# Design review of a minibinder against lipopolysaccharide O-acetyltransferase

The target was lipopolysaccharide O-acetyltransferase from Negativicutes, possibly a single domain of it.

Target sequence: MLNIFKNIHVRICEQGIFCTFLFYVLHMMDIMYGYGIFQRRIAIKWTSRISGTKYMKIGHNFSAGEYLWLSAIDIHYSHGVLKRFAPQIIIGNNVSVEDFVHIGCVNHIEIGDNVLMGSKIYITDHNHGIYNGEIQSNPLTPPAGRSLDEHKEVVIGSNTWIGEFVTILPGVHIGEGCIIGTHSVVSHDILPYSIAVGAPARVIKQFDFKNKKWVRV

Starting binder: MNAEEAKKEAKEALREFEKRVGKNSKAGKFMKVFLEELEKTFVMLLAVSTPKQNEELEKWFQFFKSLA

Modelled complex:
């Protein structure tokens, strides 16, 4: 018996045929909801908050948990000025995210194939205000009225595992084959094949392909 | 009910619904997704169910199909 049929059989034994059937009917309803949003058969929970779908390219076999918050922002009003953006969100194949994942984009966020994200992850490519360079935001102004002008792309390489409670900040490039430890704040680039932890995140191991071992750095 | 009969019945239900609302209407497109996923669910469960469980599954399949 294939693994999927073994799992169905176990569920029938534990919960009975009706509750198992109902479980898959609820999944079918998630597919219906996702179809309304994306015009594709992607299972999306009704608890999700999704906007800017015309700026999104999502690969095959995307899976998301409850309270997905996925936003591509093309317009923002700040300090009496209307600003327009050309956001792009690219999600590769076989990407799986758990509950309470928030992705907010005004510029460019790209997620490679086979990325696994835990729960309670925040990814953003922009700030409220400007805090570097010659002209910066005044602390006496309300933050909600500050511009989104300081934005920089975020890229997450294929086969990377992002732990629960991770924050990924504007401008970060995480290479392929990385592991980002739970509760990390990633504010700098992470080279491929690295394990990084902490706030701010630092690489603690890199994979040695010669010895096939994760080595402390 | 077997997998072939379920597929035939889902297709027939879809065709009848499409006659009422039009194949390319929003309602028609959504009903296509609904009936195809319902049929897939039924067929998937048939593969691992006993004859007694199949009787119950058929009742639920017919109930949800009737919503078309």
């Amino acid at each position: 018996m294939l693994n999927i049929f073994k799992n169905i059989h176990v569920r029938i034994c534990e919960q009975g045929i009706f509750c198992t059937f109902l479980f898959y009917v609820l999944h079918m309803m998630d597919i219906m909801y996702g179809y309304g949003i994306f015009q594709r058969r992607i299972a999306i929970k009704w608890t999700s908050r999704i906007s800017g779908t015309k700026y999104m390219k999502i690969g095959h076999n995307f899976s998301a948990g409850e309270y997905l918050w996925l936003s591509a922002i093309d317009i923002h009003y700040s300090h009496g000025v209307l600003k327009r953006f050309a956001p792009q969100i690219i999600i590769g194949n076989n990407v799986s995210v758990e509950d309470f994942v928030h992705i907010g984009c005004v510029n460019h966020i790209e997620i490679g194939d086979n990325v696994l994200m835990g729960s309670k992850i925040y990814i953003t490519d922009h700030n409220h205000g400007i805090y570097n360079g010659e002209i910066q935001s005044n602390p006496l102004t309300p933050p909600a009225g500050r511009s989104l002008d300081e934005h920089k792309e975020v890229v997450i390489g294929s086969n990377t595992w992002i732990g629960e409670f991770v924050t990924i900040l504007p401008g970060v490039h995480i290479g392929e084959g990385c592991i980002i430890g739970t509760h990390s704040v990633v504010s700098h680039d992470i080279l491929p094949y690295s394990i990084a932890v902490g706030a701010p995140a630092r690489v603690i191991k890199q994979f040695d392909f010669k010895n096939k071992k994760w080595v402390r750095v | 009910m077997n997998a072939e009969e379920a597929k035939k019945e889902a297709k027939e239900a879809l065709r009848e619904f499409e006659k009422r609302v039009g194949k390319n209407s929003k309602a028609g497109k959504f009903m296509k997704v609904f009936l195809e996923e319902l049929e897939k669910t039924f067929v998937m469960l048939l593969a691992v169910s006993t004859p007694k469980q199949n009787e119950e599954l058929e009742k639920w399949f017919q109930f949800f199909k009737s919503l078309a």

All structures and binding effects were predicted from modelled interfaces rather than measured.

1. With Val33 mutated to Trp in the binder's second helix, binding probably deteriorated sharply. Valine had rested against the target's Met32, Tyr35 and Arg41, whereas the variant could not be placed reliably. The indole was likely too bulky there. The starting design remained the template, the best design so far.

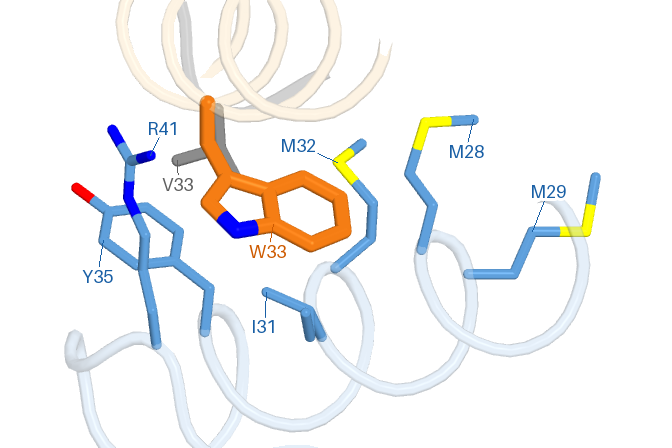
Val33 to Trp, overlaid on the earlier pose near target Met32, Tyr35 and Arg41, with the old side chain gray, the new one orange and target residues blue. The close-ups each come from a single predicted structure, whose polar contacts are dashed; the description keeps to bonds found in a majority of the models.

2. Following Trp60 to Tyr in the third helix, predicted affinity increased over the template. Tyrosine kept tryptophan's contacts with the target's Phe18 and Phe21 and also reached Ile17. A smaller aromatic ring may have fitted this hydrophobic patch better. The variant became the template.

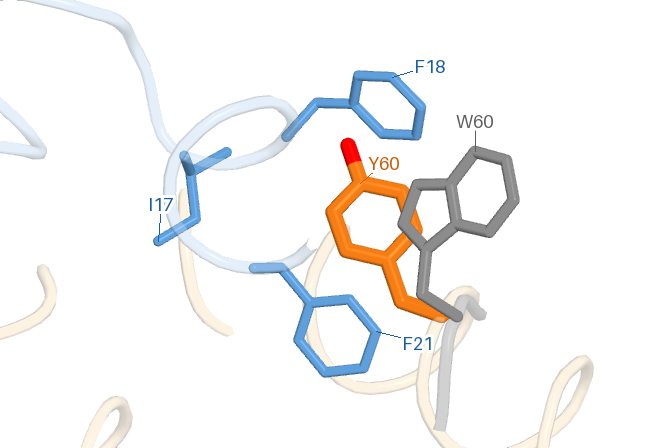
Tyr in place of Trp60, beside target Ile17, Phe18 and Phe21.

3. Checked in silico, Phe30 to Met in the second helix looked like a wash. Methionine still lay against the target's Met32 and Tyr35, losing only Gly36, so a flexible hydrophobic chain seemed an adequate substitute for the ring. The template kept Phe30.

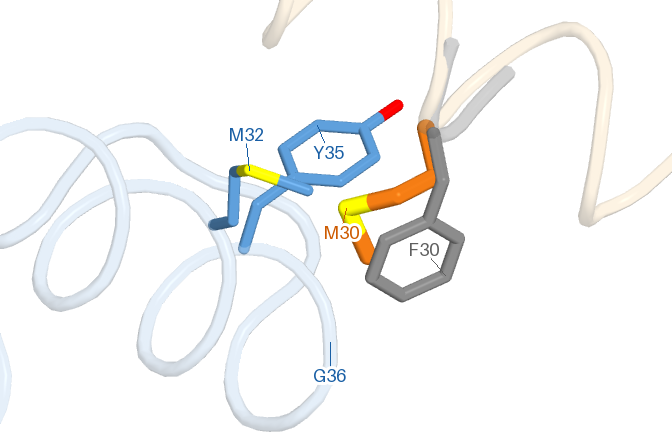
Phe30 to Met, with target Met32, Tyr35 and Gly36.

4. All told, the Gln53 to Glu variant was predicted to bind no differently. Both of these similarly shaped side chains touched the target's Ile17 from the third helix, and the added charge had no evident partner. The mutation was not kept.

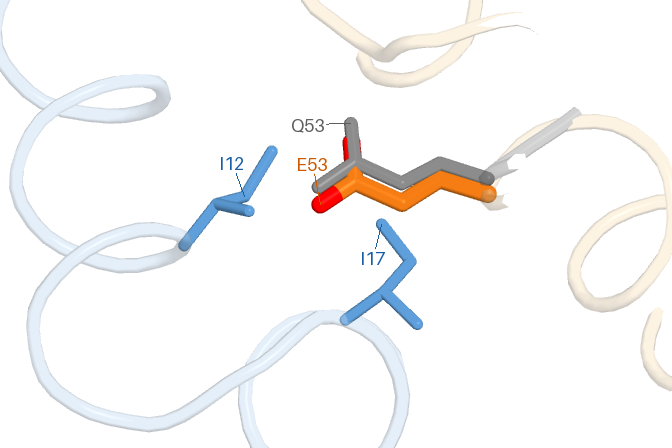
Gln53 to Glu, near target Ile12 and Ile17.

5. Mutating Phe64 to Met in the third helix left predicted affinity as it was. Methionine covered the same target residues, Phe21 and Val25, while several second-helix contacts were exchanged for others. Hydrophobic coverage appeared sufficient here without a ring. Phe64 stayed.

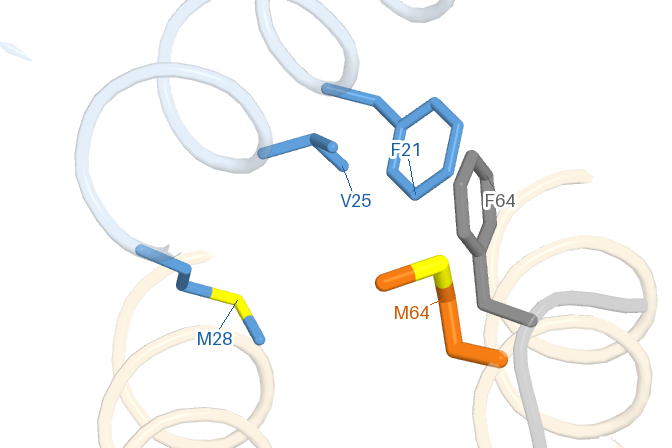
Phe64 to Met, alongside target Phe21, Val25 and Met28.

6. As far as modelled binding went, Phe42 to Ile in the second helix was beneficial. Phenylalanine had made no consistent target contact, but isoleucine met the target's Phe21. Binder Leu38 also gained Phe21, and Lys29 and Val33 picked up the target's Tyr35 and Met32, respectively, while Glu37 lost Met28 and Tyr60 lost Ile17. The compact, branched side chain may have let the helix settle more closely. This became the template.

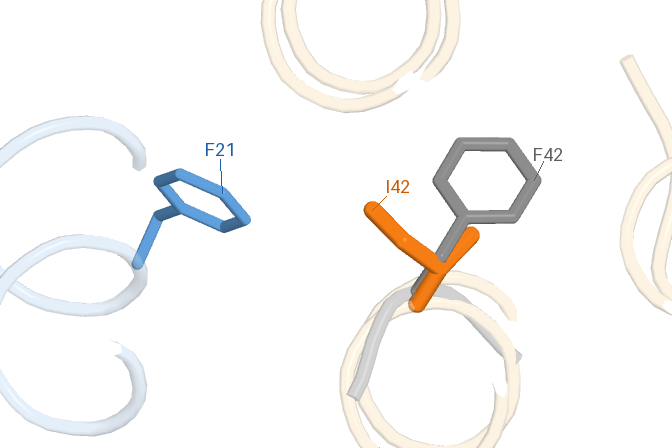
Phe42 to Ile, next to target Phe21.

7. For the Gly28 to Ala variant, binding probably persisted unchanged. Neither residue engaged the target from this second-helix position, and neighboring Lys29 lost the target's Tyr35. Alanine generally favors helices, but brought no visible benefit in this round and was not adopted.

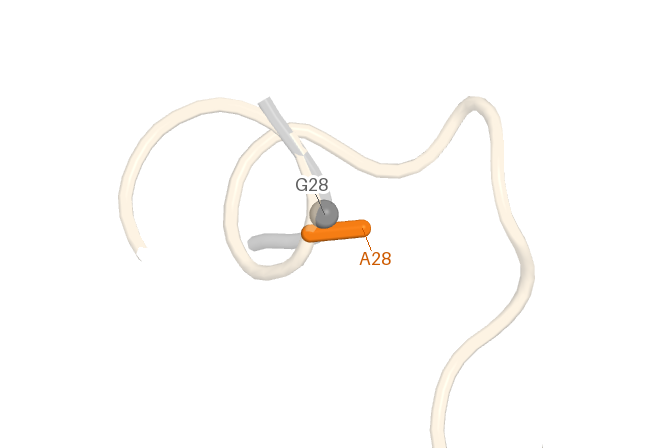
Gly28 to Ala, with no target residue close enough to draw.

8. After Glu37 to Trp in the second helix, predicted affinity fell far below the template's. Glutamate had touched the target's Ile31 and formed a salt bridge with its Arg41. No dependable binding pose emerged for the variant, plausibly because tryptophan removed that charge pairing while adding bulk. Glu37 was retained.

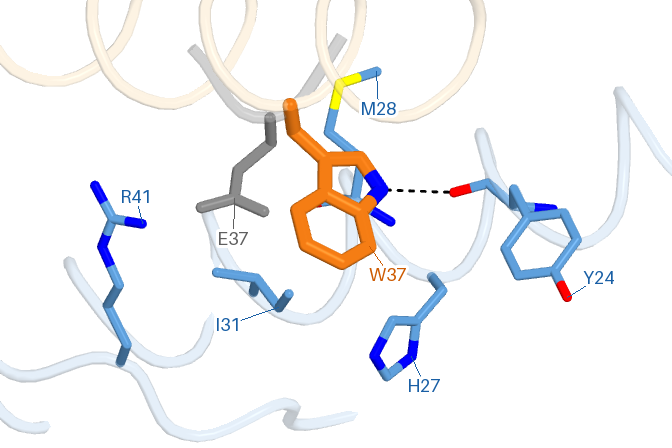
Glu37 to Trp, among target Tyr24, Met28, Ile31 and Arg41.

9. Tyr60 to Met looked like a downgrade in silico. Methionine still touched the target's Phe18 and Phe21, but binder Ile42 lost Phe21 and Val33 lost Met32, although Glu37 regained Met28. A flexible chain may have supported the packing against the two phenylalanines less well than a flat ring. Tyr60 stayed.

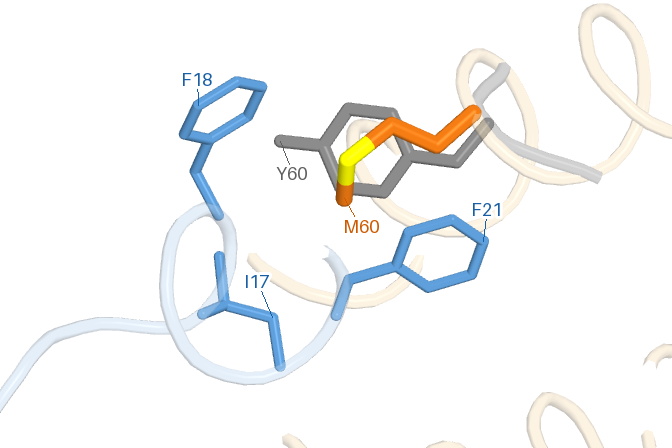
Tyr60 to Met, facing target Ile17, Phe18 and Phe21.

10. Overall, the Lys32 to Gln variant was expected to bind much as the template did. This second-helix lysine had sat near the target's like-charged Arg41, which glutamine only grazed. Binder Glu37 and Met44 gained the target's Met28 and Phe5, respectively. Any repulsion had apparently cost little, and the mutation was set aside.

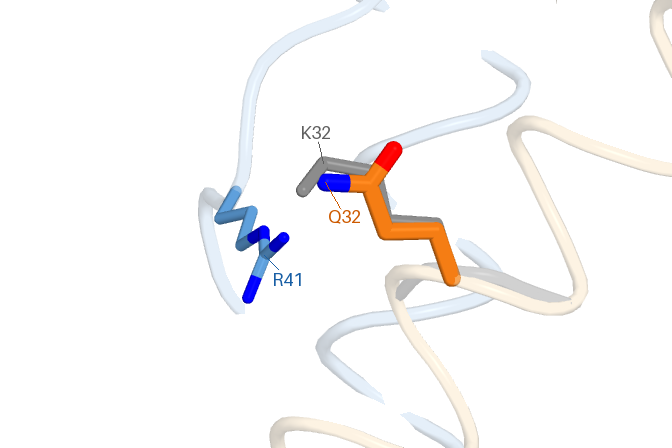
Lys32 to Gln, near target Arg41.

11. Changing Phe34 to Arg in the second helix greatly weakened predicted affinity. Phenylalanine had covered the target's Met28 and Met32, whereas arginine kept only Met32. Binder Phe30 and Val33 also lost Met32, and Glu36 lost Arg41, though Glu37 gained Met28. A charge on this nonpolar patch likely unsettled the surrounding interface. Phe34 was kept.

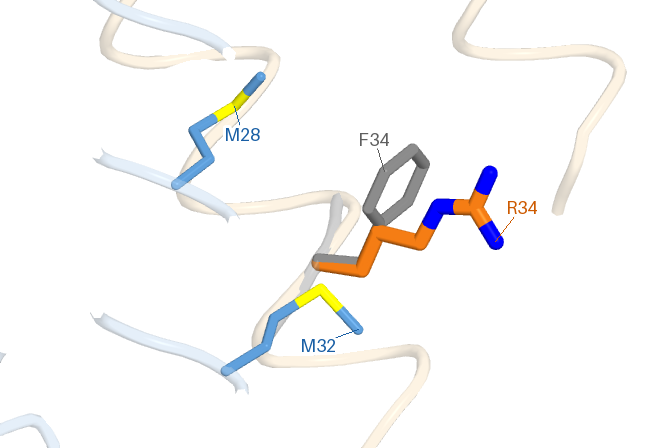
Phe34 to Arg, against target Met28 and Met32.

12. For computed binding, Val33 to Tyr was strongly detrimental. Valine's fit among the target's Met32, Tyr35 and Arg41 gave way to a complex with no reliable arrangement. Together with round 1, this suggested too little room for a large aromatic ring. The template was unchanged.

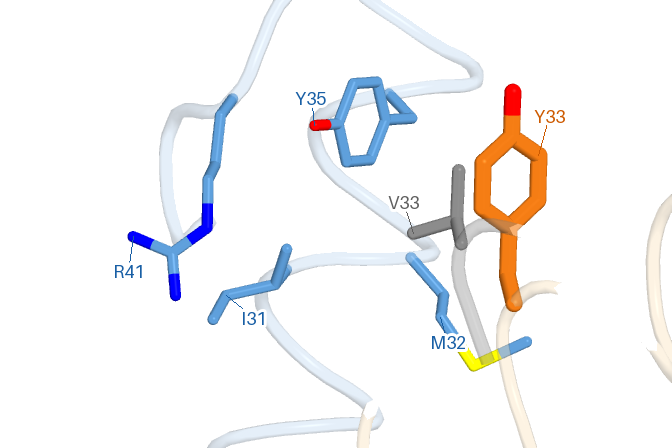
Val33 to Tyr, with target Ile31, Met32, Tyr35 and Arg41.

13. With Leu57 mutated to Glu in the third helix, binding probably deteriorated severely. Leucine had leaned on the target's Ile17, and the variant could not be positioned with confidence. Unlike position 53, this site may have been too buried to accept a carboxylate. Leu57 remained.

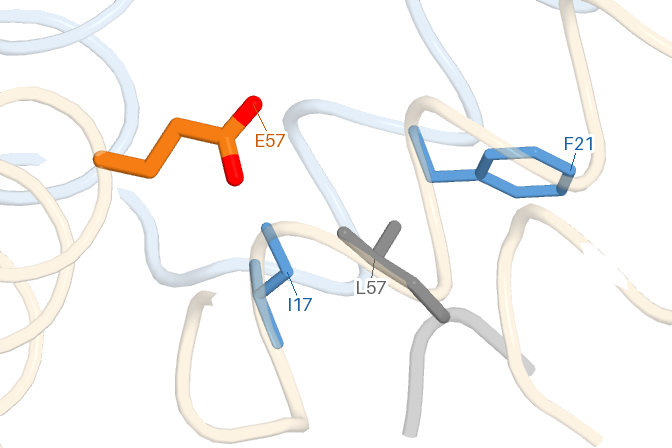
Leu57 to Glu, overlaid on the earlier pose beside target Ile17 and Phe21.

14. Relative to the template, Lys32 to Tyr decreased predicted affinity steeply. Tyrosine made no lasting target contact where lysine had approached Arg41. Binder Lys29, Phe30 and Glu36 lost the target's Tyr35, Gly36 and Arg41, respectively, while Glu37 gained Met28. Since glutamine had been tolerated, the ring seemed a likelier cause than the missing charge, though the contacts did not show how it acted. Lys32 stayed.

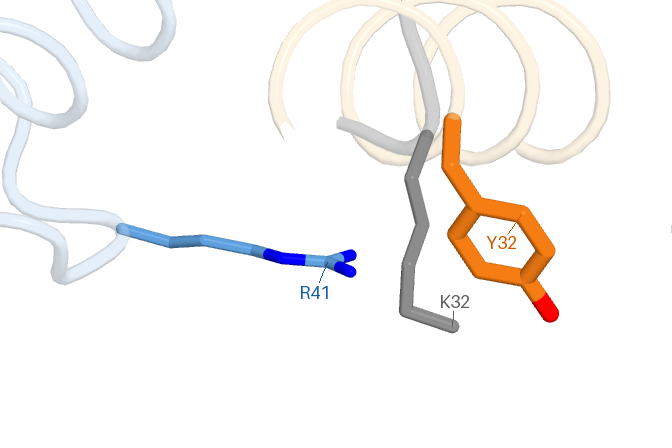
Lys32 to Tyr, near target Arg41.

15. Evaluated in silico, Glu37 to His looked like a major downgrade, and no trustworthy pose was found. Histidine, though smaller than tryptophan, likewise could not replace the salt bridge to the target's Arg41. The two results pointed to a need for the acid, which the template kept.

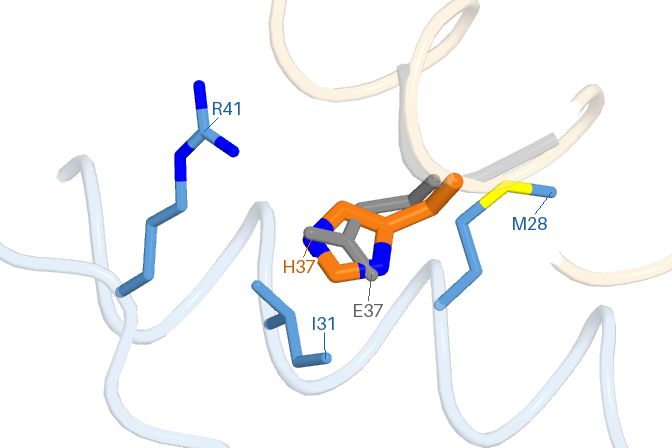
Glu37 to His, beside target Met28, Ile31 and Arg41.

16. In all, the Leu45 to Tyr variant was predicted to bind far more weakly. This second-helix leucine had nestled against the target's Phe21 and Tyr24, while the variant's placement was uncertain. A longer, rigid side chain with a polar tip probably did not fit there. The mutation was dropped.

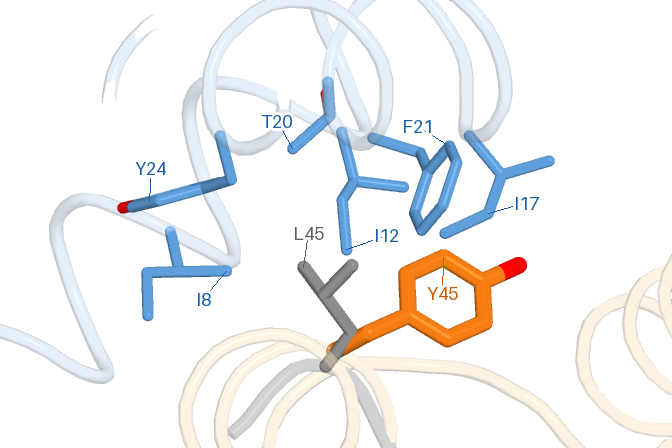
Leu45 to Tyr, among target Ile17, Thr20, Phe21 and Tyr24.

17. Replacing Thr41 with Ile in the second helix improved predicted affinity. Isoleucine kept threonine's contacts with the target's Phe21 and Tyr24 and added Val25 and Met28. Binder Glu37 gained Met28 as Leu38 lost it. Exchanging a hydroxyl for more hydrocarbon, with the same branching, likely filled this nonpolar site better. The variant became the template.

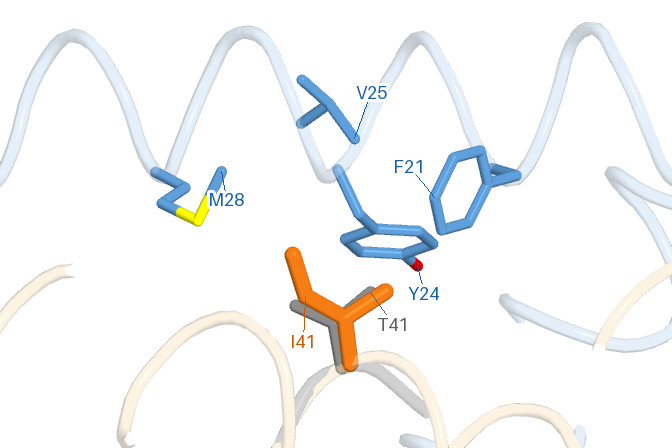
Thr41 to Ile, with target Phe21, Tyr24, Val25 and Met28.

18. In terms of modelled binding, Tyr60 to Pro was detrimental. Proline still touched the target's Phe18 and Phe21, and binder Glu56 and Leu57 gained Ile17 and Phe21, respectively. As in round 9, however, Ile42 lost Phe21. Removing the aromatic ring may again have mattered, and proline also tends to distort helices. Tyr60 was retained.

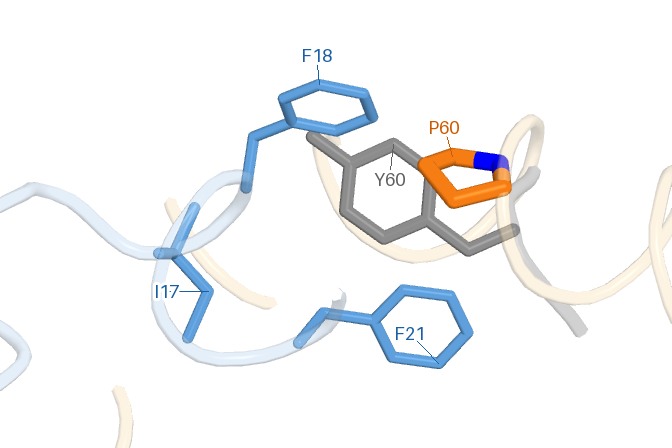
Tyr60 to Pro, opposite target Ile17, Phe18 and Phe21.

The best design came from round 17 and carried Trp60 to Tyr, Phe42 to Ile and Thr41 to Ile. It was predicted to bind far better than the starting binder, through a confidently modelled interface.

Final binder: MNAEEAKKEAKEALREFEKRVGKNSKAGKFMKVFLEELEKIIVMLLAVSTPKQNEELEKYFQFFKSLA

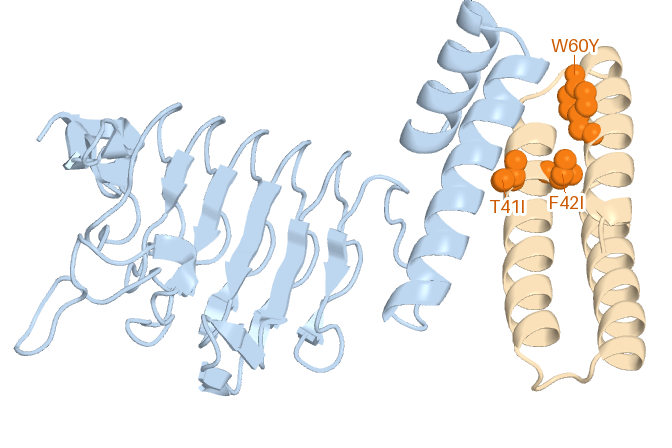
The whole final complex, with the target pale blue, the binder pale orange and side chains that differ from the start as orange spheres.

The predictions favored close hydrophobic packing on the target's helical face around Phe21, Tyr24, Val25 and Met28. On the binder, that meant isoleucine at 41 and 42, leucine at 45 and 57, and tyrosine at 60 against the target's Phe18 and Phe21. Toward the target's Met32 and Tyr35, they favored a small valine at 33 and a hydrophobic phenylalanine at 34, while 30, like 64, accepted either phenylalanine or methionine. The target's Arg41 formed salt bridges with binder Glu36 and Glu37, and the acid at 37 appeared especially important. Binder Met44, Ala47 and Val48 covered the target's N-terminal region but were never varied.

The predictions argued against aromatic rings at binder positions 32, 33, 37 and 45, arginine at 34, glutamate at 57, and methionine or proline at 60. Every predicted gain came from adjusting the size or polarity of an uncharged side chain beside the target's Phe21.